# Antibody Fv design against the RNA-binding protein KhpA

The Fv covers a largely helical surface of KhpA from Lactobacillaceae, where a patch of leucine, isoleucine, valine and proline lies beside a short loop and some acidic residues.

Target sequence: MSTNQNNRLSVDAVASLIQTLVQPLVSHPDAVSVQAEQGERFMNYSLTVAPDDIGEVIGRHGQVAQAIRTLVYSIRTVDQQKVRLIIVDENK

Starting design: VH: QVQLVQSGAEVKKPGASVKVSCKAFGYIFLLSVAHWVRQAPGQGLEWVGWIHVLLNVTRYAQKFQGRVTMTRDTSISTAYMELSRLRSDDTAVYYCAREALSPTSRHLDYWGQGTMVTVSS VL: DIQMTQSPSSVSASVGDRVTIACQASQSISSYLNWYQQRPGKAPQLLIYKASSLQSGVPSRFSGSGSGTDFTLTINSLQPEDFATYYCQQDRTPYYTFGGGTKLEIK

The predicted pose of the binder on its target:
């Protein structure tokens, strides 16, 4: 594929975009973070929010989380690289 | 230059619905959050809700839950607020406002000119 | 909901006076507090965000202070164009609330 690497969003740009999308939804925008990690088959973006904000990020019936995933998975990144959004839920 | 231009005044009867539009200029509408705030004559500002344009996610003040619907058309950079089952106490100026794109604050930095909605029999 | 209480509800003052307007939140909002000015017949305009940050184009005679639950807007050397109603508003949560407003009348 002849996709120019300069024309696609970097790992950091995708992480920043996810953070920007989530921050308006929550009560603790300063606790929103996204860490990117190369996995075996996916670039994994781990979204962390304050524990009391997890419900706002998931939304009723998971619809907010699904909206975030749909948009993130449509982003053009590294060619043929699959992406995964992980919403970290480490309550307790 | 950032600008929000709203639709014209509306006169409605009780029980009807109204849909107010807010067209955005001078910024990336897709990445924005649009708010609606109303003000009854002689009264203070009352927050109605917001729509996250890209995600199409909404949040409404509890008072309006079940009667308000916020939508948008990204192709024309326009946000909408529809309020149903109108009552006389819904008579107000309805403002749209943009949420600032700031990691440290979510203030409303640009406002539309307002749309007067009058509900009377 | 976080309730915002403004005081006084109205104030009369002379040009050149120093005026203070108070805003109290029903629970801590840290510094997530904004101030708006609304002149008669006009849309609100942002004055101060994040409790104390002055919006671009706002005269330096306006200042904000406070954190937690107690906040103050101060106008030093009141001018005739400052005749307006002032609103505080919290954005600590995704569910915004406004104070009831303070009408400033110039003698």
């Amino acid at each position: 594929m002849s996709t120019n690497q300069n024309n696609r969003l970097s790992v950091d740009a995708v992480a920043s975009l996810i953070q920007t999308l989530v921050q308006p939804l929550v009560s603790h925008p300063d606790a929103v973070s996204v860490q990117a990690e190369q996995g075996e088959r996916f670039m994994n973006y781990s979204l962390t929010v304050a524990p009391d904000d997890i419900g706002e990020v998931i939304g009723r019936h998971g619809q907010v989380a699904q909206a975030i995933r749909t948009l993130v998975y449509s982003i053009r990144t590294v060619d043929q690289q699959k992406v995964r959004l992980i919403i970290v839920d480490e309550n307790k | 230059q950032v600008q929000l231009v709203q639709s014209g005044a509306e006169v409605k009867k009780p029980g009807a619905s109204v849909k107010v539009s807010c067209k955005a200029f001078g910024y990336i509408f897709l990445l924005s959050v649009a708010h609606w705030v109303r003000q009854a004559p002689g009264q203070g500002l009352e927050w109605v809700g917001w729509i996250h344009v890209l995600l199409n996610v909404t949040r409404y003040a509890q008072k309006f839950q079940g009667r308000v619907t916020m939508t948008r058309d990204t192709s024309i950079s326009t946000a909408y607020m529809e309020l149903s089952r109108l009552r006389s106490d819904d008579t107000a100026v309805y403002y749209c406002a943009r949420e600032a794109l700031s990691p440290t604050s979510r203030h409303l930095d640009y406002w539309g000119q307002g749309t007067m909605v009058t509900v009377s029999s | 909901d976080i309730q915002m209480t403004q005081s006084p509800s109205s104030v009369s003052a002379s040009v050149g006076d120093r005026v203070t307007i108070a805003c109290q939140a029903s629970q801590s909002i840290s510094s997530y507090l904004n101030w708006y000015q609304q002149r008669p017949g006009k849309a609100p305009q942002l004055l101060i965000y994040k409790a104390s940050s002055l919006q671009s184009g706002v005269p330096s005679r306006f200042s904000g202070s406070g954190s937690g639950t107690d906040f103050t807007l101060t106008i030093n050397s009141l001018q005739p164009e400052d005749f307006a109603t002032y609103y505080c508003q919290q954005d600590r949560t995704p569910y915004y609330t406004f104070g009831g407003g303070t009408k400033l009348e110039i003698k």

All structures and effects of changes here are inferred from computer predictions, not measured. Numbering runs sequentially along each chain and follows no antibody scheme.

## Round 1: heavy-chain His107Pro, light-chain Tyr32Ser

His107 in CDR-H3 has no stable target contact, and Tyr32 in CDR-L1 grazes target Pro29 and Asp30. The model says the pair strengthens the interface, and both changes are kept.

Neither new residue makes a lasting contact. Heavy-chain Leu55 gains target Leu21, while heavy-chain Arg106 leaves target Pro29. Proline may stiffen the loop, but the contacts do not explain the gain.

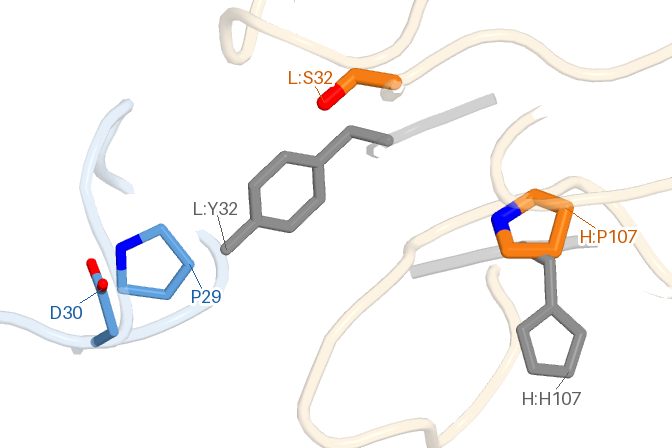
Light-chain Tyr32Ser and heavy-chain His107Pro, old side chains gray and new ones orange, with target Pro29 and Asp30 in blue. Here and below, any dashes link polar atoms that lie close in one sampled model; some don't hold up in repeat predictions, and the text doesn't count them.

## Round 2: heavy-chain Ala100Leu and Pro103Leu

Neither CDR-H3 residue consistently touches KhpA. With both replaced, the best design so far is predicted to be outperformed, so the leucines carry forward.

Leu103 lies against target Gln19 and Thr20, and its backbone hydrogen-bonds to Gln23. Leu100 finds no partner, and some contacts with target Leu21 and His28 lapse. Covering more of the helix may explain the gain.

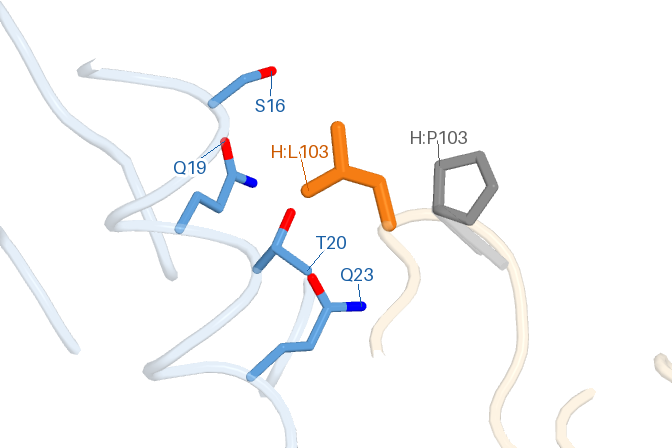
Heavy-chain Pro103Leu by target Gln19, Thr20 and Gln23, with the old binder overlaid on the new pose.

## Round 3: heavy-chain Leu55Trp and Ser102Tyr

Leu55 in CDR-H2 rests on target Ala67, Ile68 and Leu71; Ser102 in CDR-H3 skims target Thr20 and Gln23. The variant shows a large loss of predicted affinity and is dropped.

It cannot be placed reliably on KhpA. The aromatic rings may be too bulky for these sites.

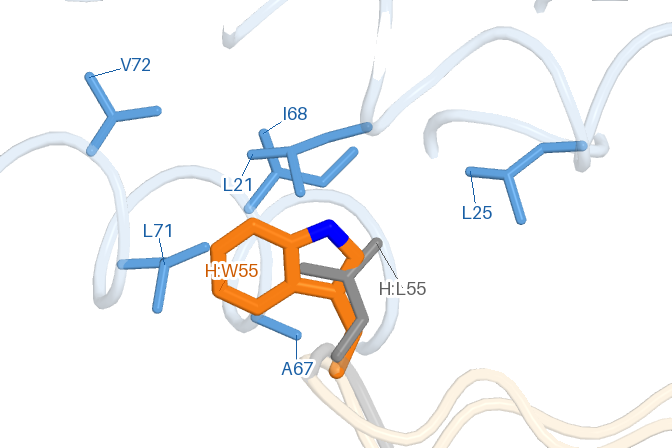
Heavy-chain Leu55Trp overlaid on the earlier pose, by target Ala67, Ile68 and Leu71.

## Round 4: heavy-chain Arg106Glu, light-chain Arg92Tyr

Arg106 in CDR-H3 now lies against target Pro24 and hydrogen-bonds to its backbone. Arg92 in CDR-L3 touches target Pro29 and forms a salt bridge with Asp30. The computed verdict for binding is severe impairment, and both arginines stay.

No dependable pose emerges. Glutamate cannot donate arginine's hydrogen bond, and tyrosine cannot form the salt bridge, so either could be responsible.

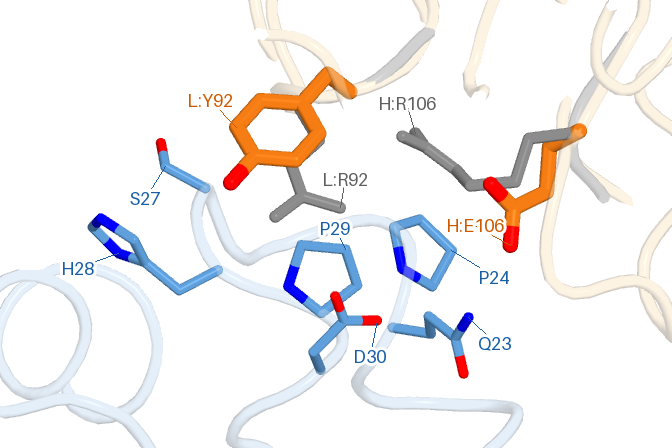
Light-chain Arg92Tyr and heavy-chain Arg106Glu overlaid on the earlier pose, by target Pro24, Pro29 and Asp30.

## Round 5: heavy-chain Ile28Asn and Leu54Ile

Ile28 in CDR-H1 has no regular partner, while Leu54 in CDR-H2 meets target Leu71. The modelled hold on the target is tighter, and both changes are adopted.

Ile54 still meets Leu71, and Asn28 remains unengaged. Isoleucine's branching might fit better, though the contacts reveal no cause.

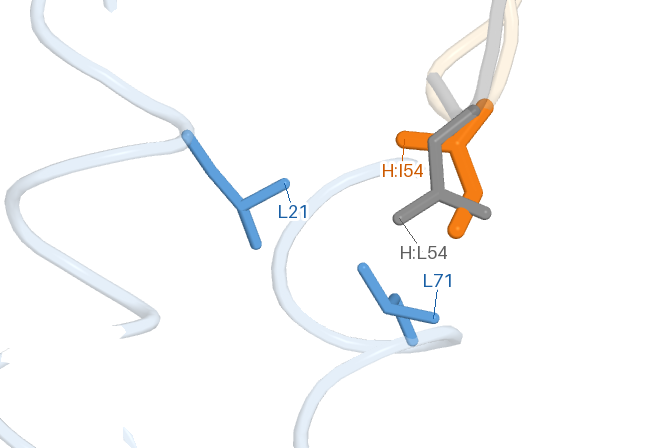
Heavy-chain Leu54Ile by target Leu21 and Leu71.

## Round 6: heavy-chain Leu55Val and Arg59Met

Leu55 sits on target Ala67 and Ile68. Arg59, also in CDR-H2, holds target Glu56 through a salt bridge and a hydrogen bond to its backbone. Predicted binding decreases sharply, and the pair is discarded.

Val55 and Met59 only brush those partners. Valine probably lacks the reach, and methionine lacks the charge.

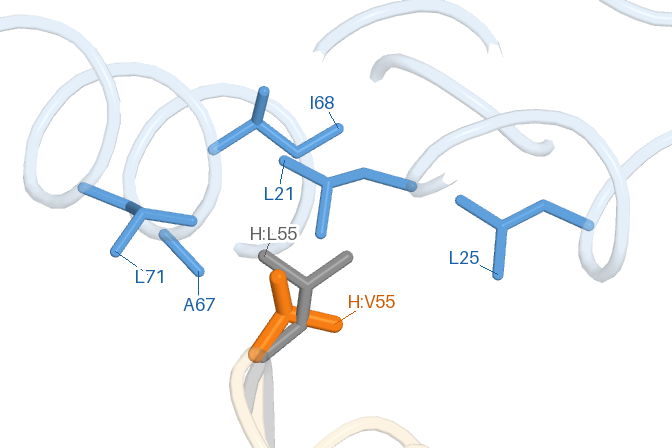
Heavy-chain Leu55Val by target Ala67, Ile68 and Leu71.

## Round 7: heavy-chain Leu101Gly and Ser102Lys

In CDR-H3, Leu101 touches target Pro24, and Ser102 grazes target Thr20 and Gln23. The model says the interface is about as strong as before, so the best design so far stands.

Neither replacement engages KhpA, and heavy-chain Leu103 leaves target Gln19 and Thr20. New contacts may compensate, including a hydrogen bond from light-chain Arg92 to the backbone of target Ser27.

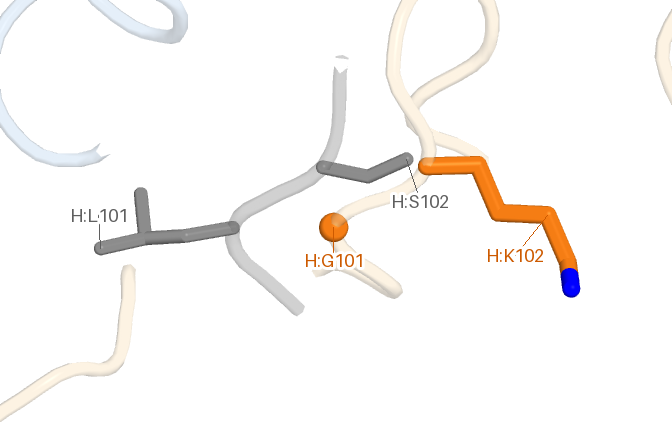
Heavy-chain Leu101Gly and Ser102Lys, with the old binder overlaid on the new pose.

## Round 8: heavy-chain Leu103Ala, light-chain Tyr95Asp

Leu103 covers target Gln19 and Thr20, and Tyr95 in CDR-L3 just reaches target Glu56. Against this variant, the best design so far is expected to remain much the better binder.

Ala103 only skims target Gln23, Asp95 has no stable contact, and heavy-chain Arg59 loses its bond to the Glu56 backbone. Lost packing and repulsion between Asp95 and Glu56 are both plausible causes.

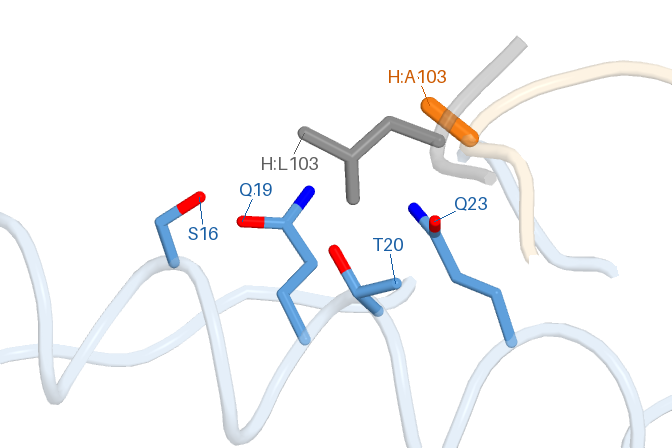
Heavy-chain Leu103Ala by target Gln19, Thr20 and Gln23.

## Round 9: heavy-chain Arg59Leu, light-chain Thr93Ile

Arg59 pairs with target Glu56, and Thr93 in CDR-L3 rests on target Ser27. Predicted affinity falls steeply, and the variant is set aside.

Its placement is uncertain. Both changes put hydrocarbon opposite polar groups, and leucine cannot supply the salt bridge, which may explain the loss.

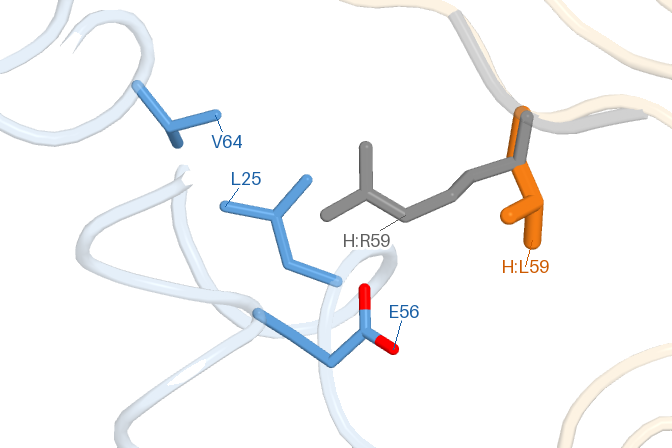
Heavy-chain Arg59Leu overlaid on the earlier pose, by target Leu25, Glu56 and Val64.

## Round 10: heavy-chain His52Met and Leu101Tyr

Both residues touch target Pro24, and His52 in CDR-H2 also hydrogen-bonds to the backbone of target Leu21. If these changes are introduced, the predicted verdict is impaired binding, so neither is kept.

Met52 contacts target Leu21, Pro24 and Leu25, and Tyr101 meets target Gln23 and Pro24. The added packing apparently fails to repay the missing hydrogen bond and displaced contacts, such as heavy-chain Val33 on Pro24.

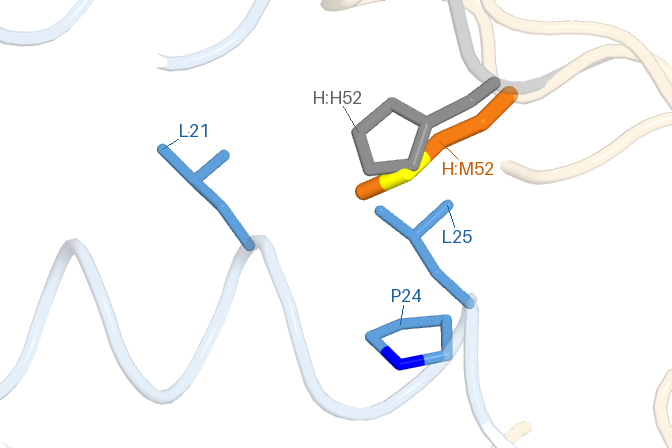
Heavy-chain His52Met by target Leu21, Pro24 and Leu25.

## Round 11: heavy-chain Ile54Val and Leu55Phe

Ile54 lies on target Leu71, and Leu55 on target Ala67 and Ile68. The computed hold is looser, and the pair is dropped.

Val54 retains Leu71, while Phe55 adds target Leu21, Leu25 and Leu71. However, CDR-H3 and CDR-L3 lose contacts with target Pro24, Ser27 and Pro29, suggesting that the Fv shifts to accommodate the pair.

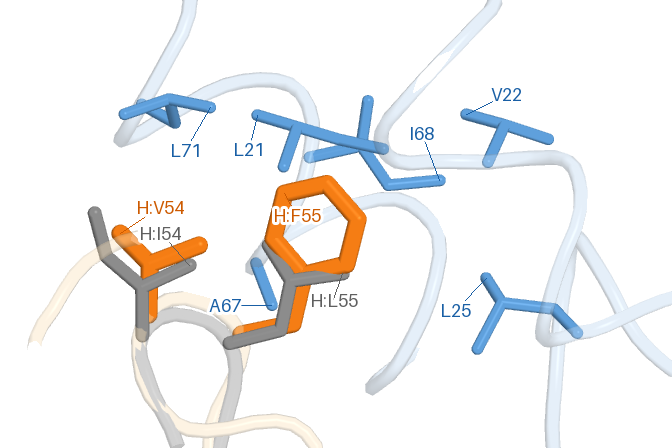
Heavy-chain Ile54Val and Leu55Phe by target Leu21, Leu25, Ile68 and Leu71.

## Round 12: heavy-chain Trp50Val and Arg106Tyr

Trp50 in CDR-H2 covers target Leu25, and Arg106 bonds to the backbone of target Pro24. The predicted change in binding is a large decrease, so both originals remain.

The model finds no convincing arrangement. Valine may leave a gap over Leu25, and rigid tyrosine may miss arginine's hydrogen bond.

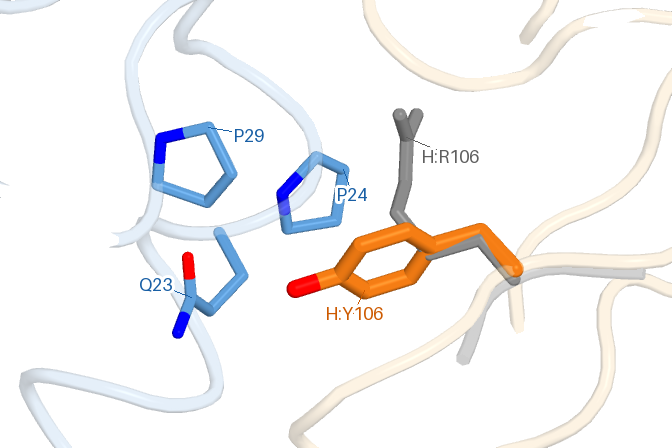
Heavy-chain Arg106Tyr overlaid on the earlier pose, by target Gln23, Pro24 and Pro29.

## Round 13: heavy-chain Glu99Ser, light-chain Thr93Ser

Glu99 in CDR-H3 brushes target Pro24, and Thr93 sits against target Ser27. The model says the pair leaves interface strength about intact; it is not carried forward.

Ser99 has no lasting contact, and Ser93 grazes Ser27. Heavy-chain Arg106 gains hydrogen bonds to the backbone of target Gln23 and Val26, perhaps offsetting packing lost at Pro24 and Pro29.

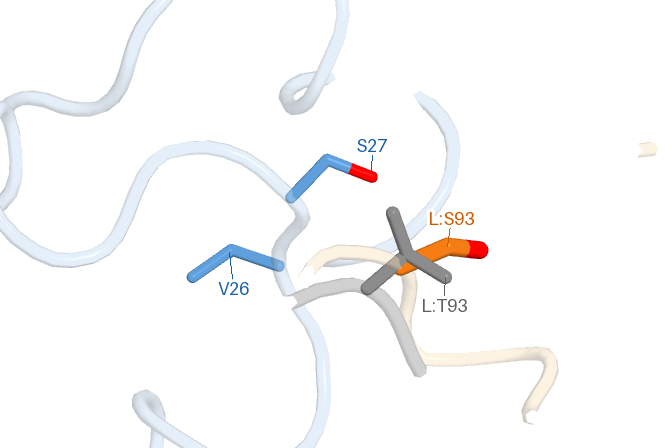
Light-chain Thr93Ser by target Val26 and Ser27.

## Round 14: light-chain Arg92Asn and Pro94Met

In CDR-L3, Arg92 engages target Pro29 and Asp30, while Pro94 lies along target Leu25, Val26 and Ser27. The best design so far is predicted to bind far better than this variant, and stays.

Met94 keeps proline's partners and adds target Glu56, but Asn92 only skims target Ser27 and Pro29. The lost salt bridge is a likely cost, and removing proline may also loosen the loop.

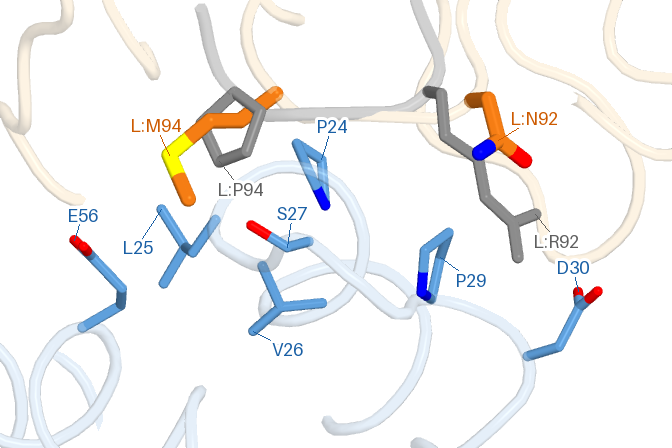
Light-chain Arg92Asn and Pro94Met by target Ser27, Pro29, Asp30 and Glu56.

## Round 15: heavy-chain Arg106Tyr, light-chain Arg92Gln

These arginines hold target Pro24 and Asp30, respectively. The variant suffers a large predicted affinity loss and is discarded.

Its contacts cannot be assigned with confidence. Both replacements are polar but neutral, suggesting that charge or reach matters at one or both sites.

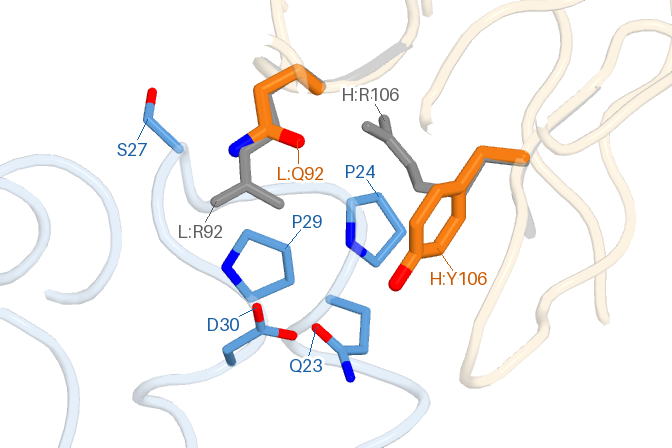
Heavy-chain Arg106Tyr and light-chain Arg92Gln overlaid on the earlier pose, by target Pro24, Pro29 and Asp30.

## Round 16: heavy-chain Leu55Trp and Arg106Gln

Leu55 contacts target Ala67 and Ile68, and Arg106 holds target Pro24. The computed verdict is greatly impaired binding, and neither change is kept.

The pose is unresolved. Tryptophan may crowd the helix, while shorter, neutral glutamine may not sustain the bond to the target's backbone.

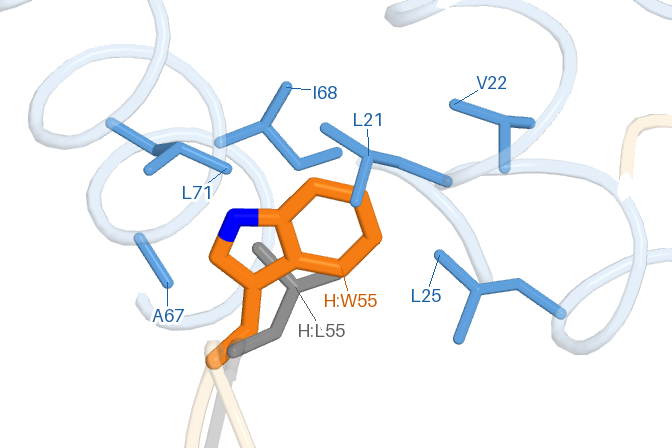
Heavy-chain Leu55Trp overlaid on the earlier pose, by target Leu21, Ala67 and Ile68.

## Round 17: heavy-chain Arg59Leu, light-chain Arg92Gly

The arginines form salt bridges with target Glu56 and Asp30, respectively. The expected hold becomes far looser, so both are retained.

No trustworthy complex is predicted, plausibly because both acidic residues lose their positive partners.

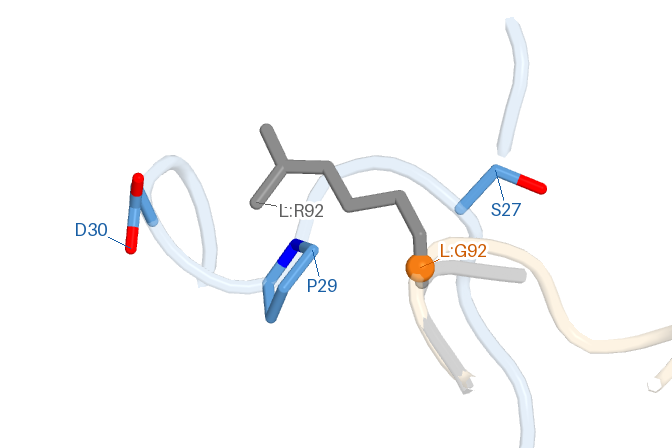
Light-chain Arg92Gly overlaid on the earlier pose, by target Ser27, Pro29 and Asp30.

## Round 18: heavy-chain Trp50Tyr and Leu55Phe

Trp50 rests on target Leu25, and Leu55 on target Ala67 and Ile68. Predicted binding decreases, and the pair is set aside.

Tyr50 trades its packing for a hydrogen bond to the backbone of target Pro24, and Phe55 again spreads onto target Leu21, Leu25 and Leu71. The original shapes probably fit better despite touching less.

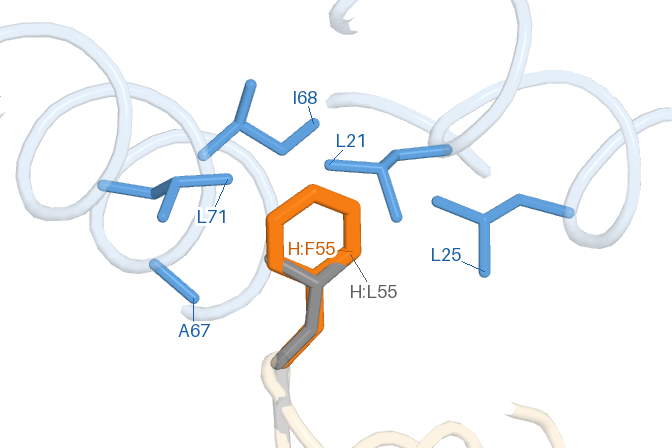
Heavy-chain Leu55Phe by target Leu21, Leu25, Ala67, Ile68 and Leu71.

## The final design

The overall best comes from round 5 and carries heavy-chain Ile28Asn, Leu54Ile, Ala100Leu, Pro103Leu and His107Pro, plus light-chain Tyr32Ser. It is predicted to bind far better than the starting design, with a confidently modelled interface.

Final sequence: VH: QVQLVQSGAEVKKPGASVKVSCKAFGYNFLLSVAHWVRQAPGQGLEWVGWIHVILNVTRYAQKFQGRVTMTRDTSISTAYMELSRLRSDDTAVYYCARELLSLTSRPLDYWGQGTMVTVSS VL: DIQMTQSPSSVSASVGDRVTIACQASQSISSSLNWYQQRPGKAPQLLIYKASSLQSGVPSRFSGSGSGTDFTLTINSLQPEDFATYYCQQDRTPYYTFGGGTKLEIK

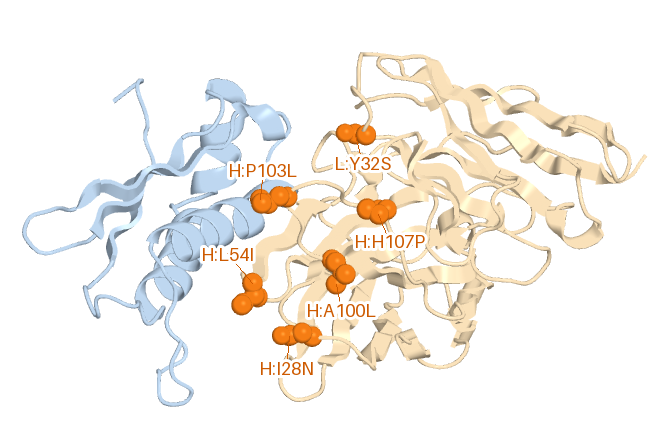
The final complex, with KhpA pale blue, the Fv pale orange and side chains that differ from the start as orange spheres.

## What KhpA wants from a binder

Changes come in pairs throughout, so each position's role is an inference. The predictions favor a hydrophobic center: heavy-chain Trp50 and light-chain Pro94 on target Leu25, heavy-chain Val33 on target Pro24, and the aliphatic heavy-chain Ile54, Leu55 and Val57 along the target helix from Val64 to Leu71. Heavy-chain Leu103 extends this packing to target Gln19 and Thr20.

Around that center, they favor positive charges and hydrogen-bond donors. Heavy-chain Arg59 and light-chain Arg92 pair with target Glu56 and Asp30, while heavy-chain His52 and Arg106 bond to the target backbone at Leu21 and Pro24.

Heavy-chain positions 99, 101 and 102 and light-chain position 93 tolerate some substitutions. The predictions argue against replacing any of the three arginines, making heavy-chain position 55 aromatic or shorter, shrinking heavy-chain Leu103, or trading a polar anchor for extra packing.